Fitting a nanobody to cytochrome b pre-mRNA-processing protein 3

The nanobody in this study covers a mostly helical surface where hydrophobic side chains lie among polar and charged ones. That surface belongs to cytochrome b pre-mRNA-processing protein 3 from Rhodobacterales, and the sequence used may be just one domain of it.

Target sequence: MSKKPKNKGVGASSVKAMLVQYSCPLPYHQVRARFMGNIATPDIAASPMQEIQRIWNNNLPTFESKSEADEFFGVLIQGLWNGLSSHQKLTDPFKLGRIATAPASLEYLNRLSRVRREEIEGFVDGLFGDKEELDLPESAHKAVSILGEMRSIFAATEQLADQQASVDTMTETIRHFQQMTRIAETEINAVIQSCKKARAQTLETLPMDRPGTLH

Starting nanobody: QVQLVESGGGLVQAGGSLRLSCAASGRSIDDLTVGWFRQAPGKEREIVGAIHLRIGLEYYADSVRGRVTISRDYAQNTVYLQMNSLKPEDTAVYYCAASDNSPLFGSRKEESYDYWGQGTQVTVSS

Every structure here, and every verdict on whether binding improves, weakens or holds, is computed rather than measured. Numbering runs sequentially along each chain and follows no antibody scheme. Each design mutates the best one so far, called the baseline, and is compared with it.

Q: What does p.Leu57Ile do? Leu57, in the binder's CDR2 loop, rests against the target's His176, Gln179 and Met180.

A: It brings a predicted loss, so the baseline stays. No reliable pose emerges. Both residues are hydrophobic and equal in size, so isoleucine's branch next to the backbone may be a poorer fit.

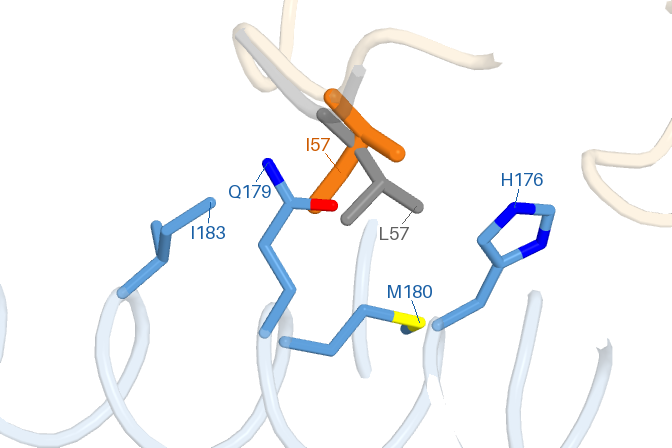
The p.Leu57Ile site, with the old side chain gray, the new one orange, and target His176, Gln179, Met180 and Ile183 blue. Each close-up shows one of several predicted models, with close polar atoms joined by dashes; some don't hold up in repeat predictions, and the text doesn't count them.

Q: What about p.Thr33Ser + p.Leu53Val? Neither Thr33 in CDR1 nor Leu53 in CDR2 touches the target consistently.

A: The design scores above the baseline and replaces it. The smaller residues also lack lasting contacts, but binder Arg54 gains a salt bridge to target Glu149. The trimming may help CDR2 settle, though neither mutation is tested alone.

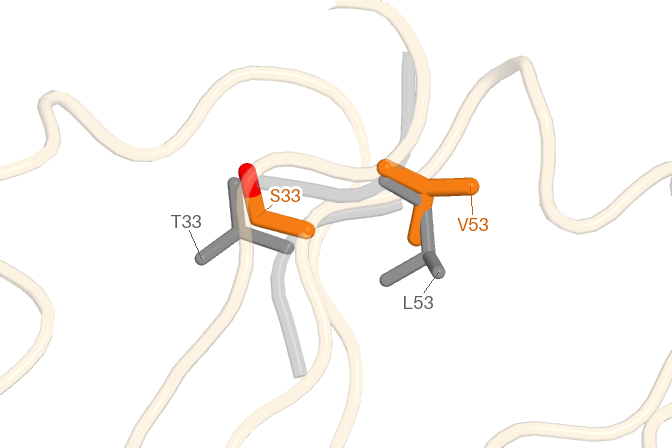
The p.Thr33Ser + p.Leu53Val sites, with no target residue near enough to draw.

Q: How does p.Arg54Asn + p.Gly56Ser fare? In CDR2, Arg54 pairs with target Glu149, and Gly56 grazes target Ile183.

A: The predicted loss is large, and both mutations are dropped. The binder cannot be placed confidently. Asparagine lacks the charge for a salt bridge, and serine may crowd a spot suited to glycine, so either could be responsible.

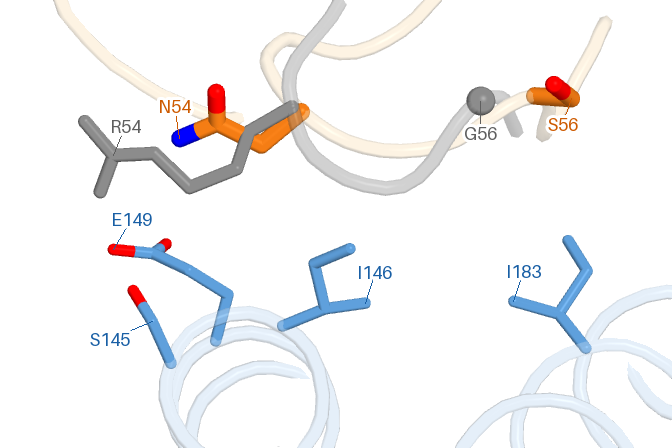
The p.Arg54Asn + p.Gly56Ser sites with target Ser145, Ile146, Glu149 and Ile183.

Q: What follows from p.Leu57Ile + p.Phe105Leu? Leu57 lies against target His176, Gln179 and Met180, while Phe105 in CDR3 meets target Thr173.

A: This design scores far below the baseline and is set aside without a dependable pose. Since p.Leu57Ile alone costs less on the earlier baseline, losing the broad aromatic ring probably adds to the damage.

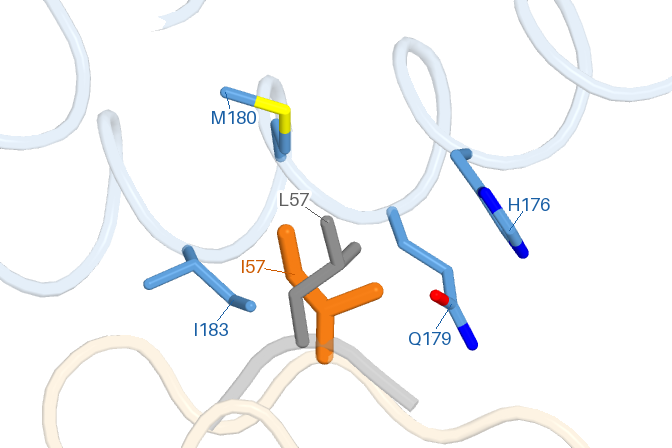
The p.Leu57Ile site with target His176, Gln179, Met180 and Ile183.

Q: And p.Ile55Leu + p.Arg108Asn? Ile55 in CDR2 nestles among target Ile146, Glu149 and Met150. Arg108 in CDR3 leans on target Glu172 and forms a salt bridge with it.

A: The predicted effect is negative, and the baseline stands. The pose is too uncertain to read. A reshaped hydrophobic side chain, a missing charge pair or both could explain the result.

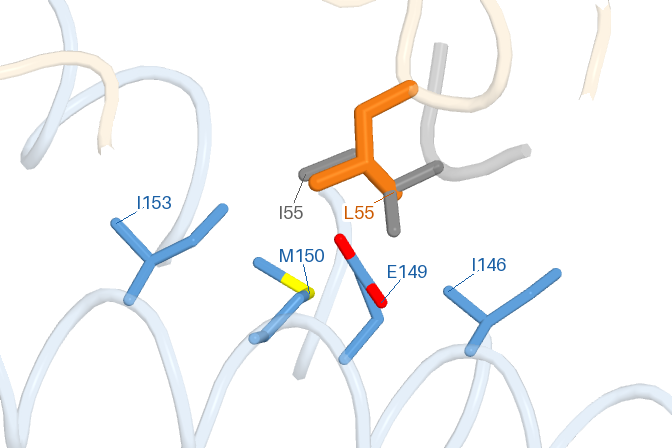
The p.Ile55Leu site with target Ile146, Glu149, Met150 and Ile153.

Q: What happens with p.Val53Gly + p.Leu104Pro? Val53 has no regular partner on the target, while Leu104 in CDR3 touches target His176.

A: The design is predicted to bind far more weakly and is discarded. There is no trustworthy pose, but glycine loosens a backbone and proline restricts it, so either loop may lose its shape.

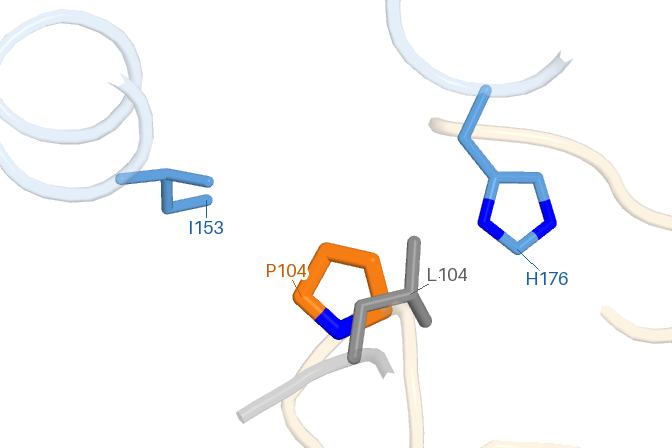
The p.Leu104Pro site with target Ile153 and His176.

Q: What does p.Tyr59Asn do? This CDR2 tyrosine lies against target Glu172 and His176.

A: Predicted binding is about the same, and the baseline keeps tyrosine. Asn59 still reaches His176 but gives up Glu172, suggesting that the ring contributes little here.

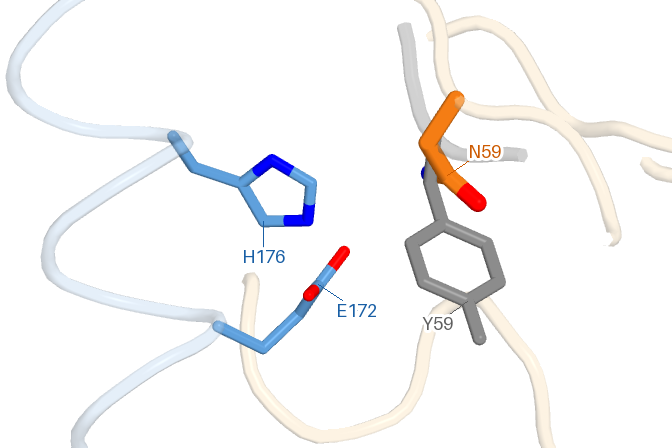
The p.Tyr59Asn site with target Glu172 and His176.

Q: How does p.His52Arg + p.Pro103Asn + p.Arg108Asn fare? His52 in CDR2 touches and hydrogen-bonds to target Glu149. In CDR3, Pro103 makes no persistent contact, and Arg108 pairs with target Glu172.

A: The result is a predicted gain, and all three mutations carry forward. Arg52 forms a salt bridge with Glu149 and lies against both it and target Ile153, while neither asparagine finds a stable partner. Arginine's long stem and positive tip plausibly suit this acid beside a hydrophobic residue, outweighing the lost Glu172 bridge, but its share is not isolated.

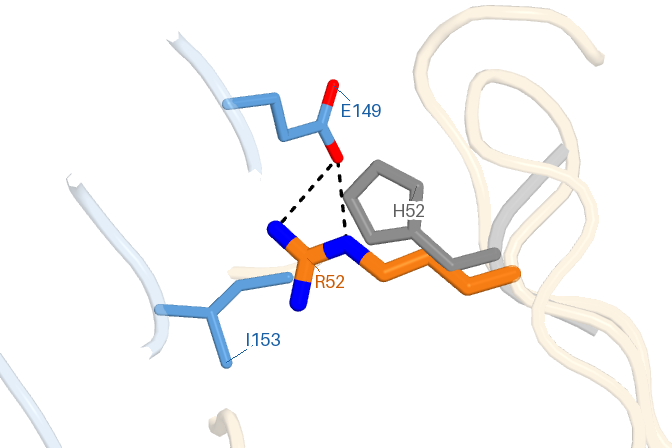
The p.His52Arg site with target Glu149 and Ile153.

Q: What about p.Gly106Leu + p.Asn108Arg? Neither of these CDR3 residues engages the target steadily in the baseline.

A: The design is superior by the score and becomes the baseline. Arg108 recovers its salt bridge to target Glu172, despite the like charge of target Arg175 nearby. Binder Leu106 makes no lasting contact, and binder Leu57 slips off target Met180. The restored bridge is a likely contributor, although replacing glycine could also stiffen the loop.

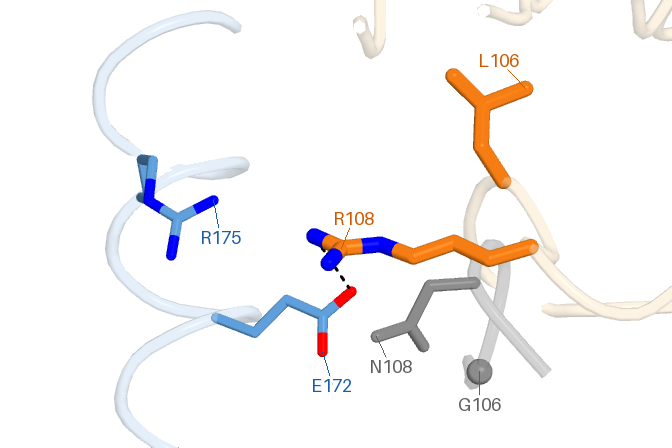
The p.Gly106Leu + p.Asn108Arg sites with target Glu172 and Arg175.

Q: What follows from p.Arg52Tyr + p.Glu58Arg + p.Leu104Lys? Arg52 pairs with target Glu149 and touches target Ile153. Glu58 in CDR2 makes a backbone hydrogen bond to target Gln179, and Leu104 now sits on target Ile153 and Thr157.

A: The predicted effect is roughly neutral, so the baseline stays. Tyr52 hydrogen-bonds to Glu149 and keeps Ile153, while Arg58 preserves the backbone bond. Lys104 takes up a salt bridge with Glu149 and touches target Ser152 and Ile153. Binder Leu57 regains target Met180, but binder Phe105 loses target Ile153, Thr173 and His176. These trades may simply cancel.

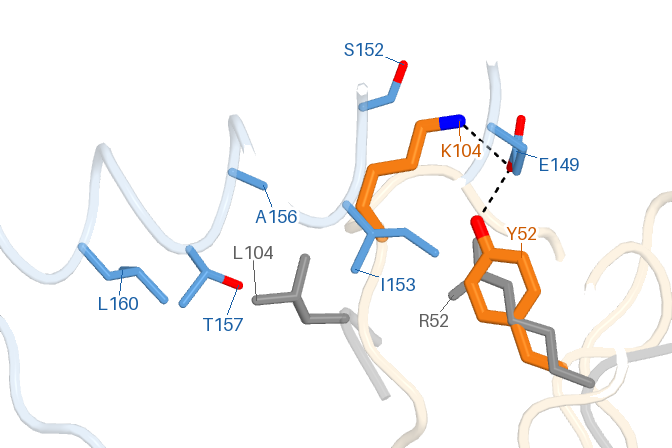
The p.Arg52Tyr + p.Leu104Lys sites with target Glu149, Ser152, Ile153, Ala156, Thr157 and Leu160.

Q: And p.Gly56His + p.Leu57Phe? Gly56 brushes target Gln179 and Ile183, and Leu57 rests on target His176 and Gln179.

A: The design is far inferior by the score and is not kept. No convincing pose is available, but two adjacent rings may be too bulky for this part of CDR2.

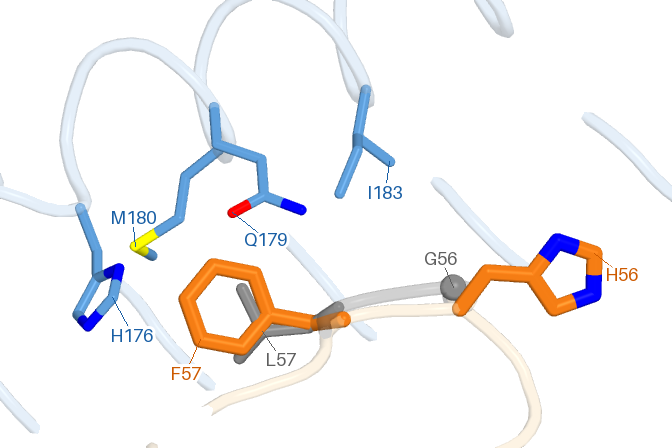
The p.Gly56His + p.Leu57Phe sites with target His176, Gln179, Met180 and Ile183.

Q: What happens with p.Leu57Asn + p.Asn101Ala? Leu57 meets target His176 and Gln179, while Asn101 in CDR3 only skims target Glu149.

A: A large predicted loss leaves the baseline in place. Asn57 keeps both partners and even hydrogen-bonds to His176, and Ala101 still skims Glu149. Binder Ile55 trades target Ile146 for Ile183, and binder Phe105 leaves target Ile153 and His176. The new bond may not repay the cost of burying a polar amide, though the alanine could also matter.

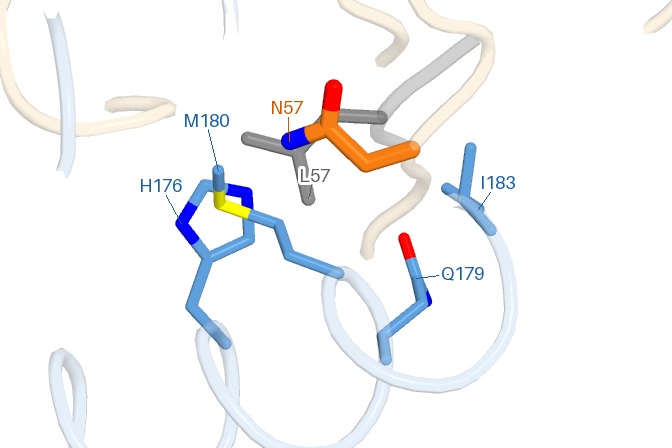
The p.Leu57Asn site with target His176, Gln179, Met180 and Ile183.

Q: What does p.Ser107Phe do? Ser107 in CDR3 has no consistent contact with the target.

A: The design is predicted to bind more tightly and becomes the baseline. Phe107 settles against target His176, and the pose shifts. Binder Arg54 reaches target Ile146, and binder Ile55 and Leu57 both gain target Met180. Binder Arg52 and Phe105 release target Ile153, and Phe105 also leaves His176. The benefit probably comes from the ring meeting the histidine, from CDR2 reseating on hydrophobic residues, or from both.

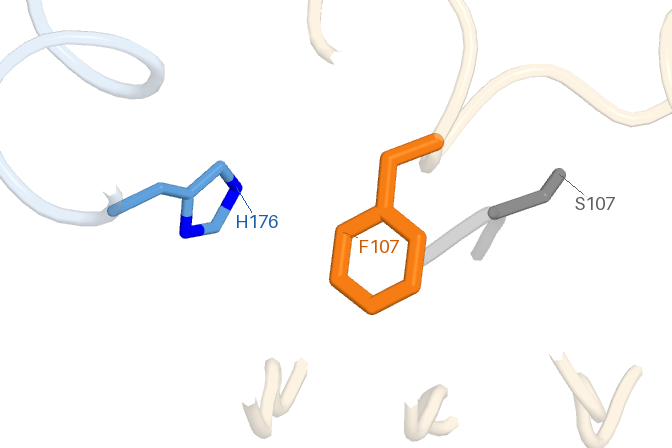
The p.Ser107Phe site with target His176.

Q: How does p.Leu57Phe + p.Leu104Phe fare? Leu57 covers target His176, Gln179 and Met180, and Leu104 touches target Ile153 and Phe177.

A: It scores below the baseline, so both leucines stay. Phe57 keeps the old partners and adds target Ile183, while Phe104 exchanges Phe177 for Met180. However, binder Arg54 loses target Ile146, and binder Phe105 loses the target's Leu106 and Leu109. The larger rings may gain local contact by displacing their neighbours.

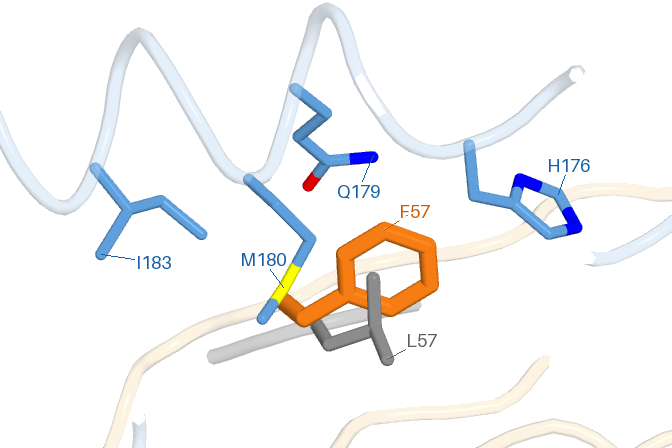
The p.Leu57Phe site with target His176, Gln179, Met180 and Ile183.

The best design overall is the baseline established by p.Ser107Phe. Relative to the start it carries p.Thr33Ser + p.His52Arg + p.Leu53Val + p.Pro103Asn + p.Gly106Leu + p.Ser107Phe, with Arg108 removed and then restored. It scores far above the starting nanobody, and its interface is modelled with confidence.

Final nanobody: QVQLVESGGGLVQAGGSLRLSCAASGRSIDDLSVGWFRQAPGKEREIVGAIRVRIGLEYYADSVRGRVTISRDYAQNTVYLQMNSLKPEDTAVYYCAASDNSNLFLFRKEESYDYWGQGTQVTVSS

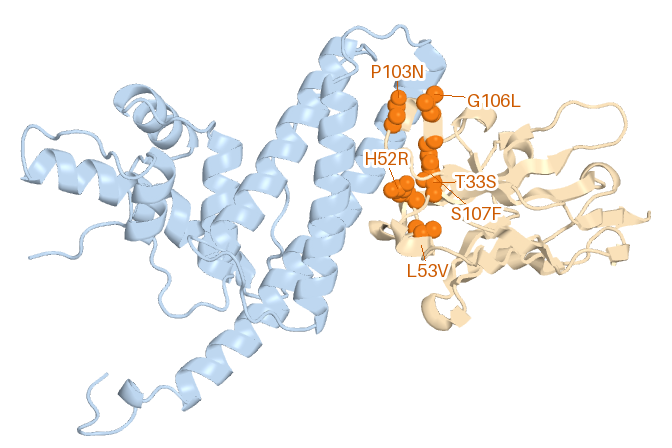
The whole final complex, with the target pale blue, the binder pale orange and the side chains that differ from the start as orange spheres.

The predictions favor a binder that meets this target's acids with positive charge and covers its helices with well-fitted hydrophobic side chains. Binder Arg52 and Arg54 pair with target Glu149, and binder Arg108 lies against target Glu172. A design that includes Tyr52 and Lys104 does about as well as its baseline, so some of that charge may be movable.

In CDR2, the favored Ile55 covers target Ile146, Glu149, Met150 and Met180, and Leu57 covers target His176, Gln179 and Met180. In CDR3, Leu104 meets target Ile153 and Phe177, and Phe107 offers a ring to His176. Binder Phe105 spreads across the target's Leu106, Leu109, Leu160, Ala165, Thr169 and Thr173. Binder positions 58, which bonds through the backbone, and 59 appear more tolerant.

Above all, the predictions discourage replacing binder Leu57. Every design with isoleucine, asparagine or phenylalanine there loses ground, although only isoleucine is tested alone. On the evidence of combined mutations, they also argue against enlarging Gly56, neutralizing Arg54, removing the Phe105 ring, or pairing glycine at 53 with proline at 104.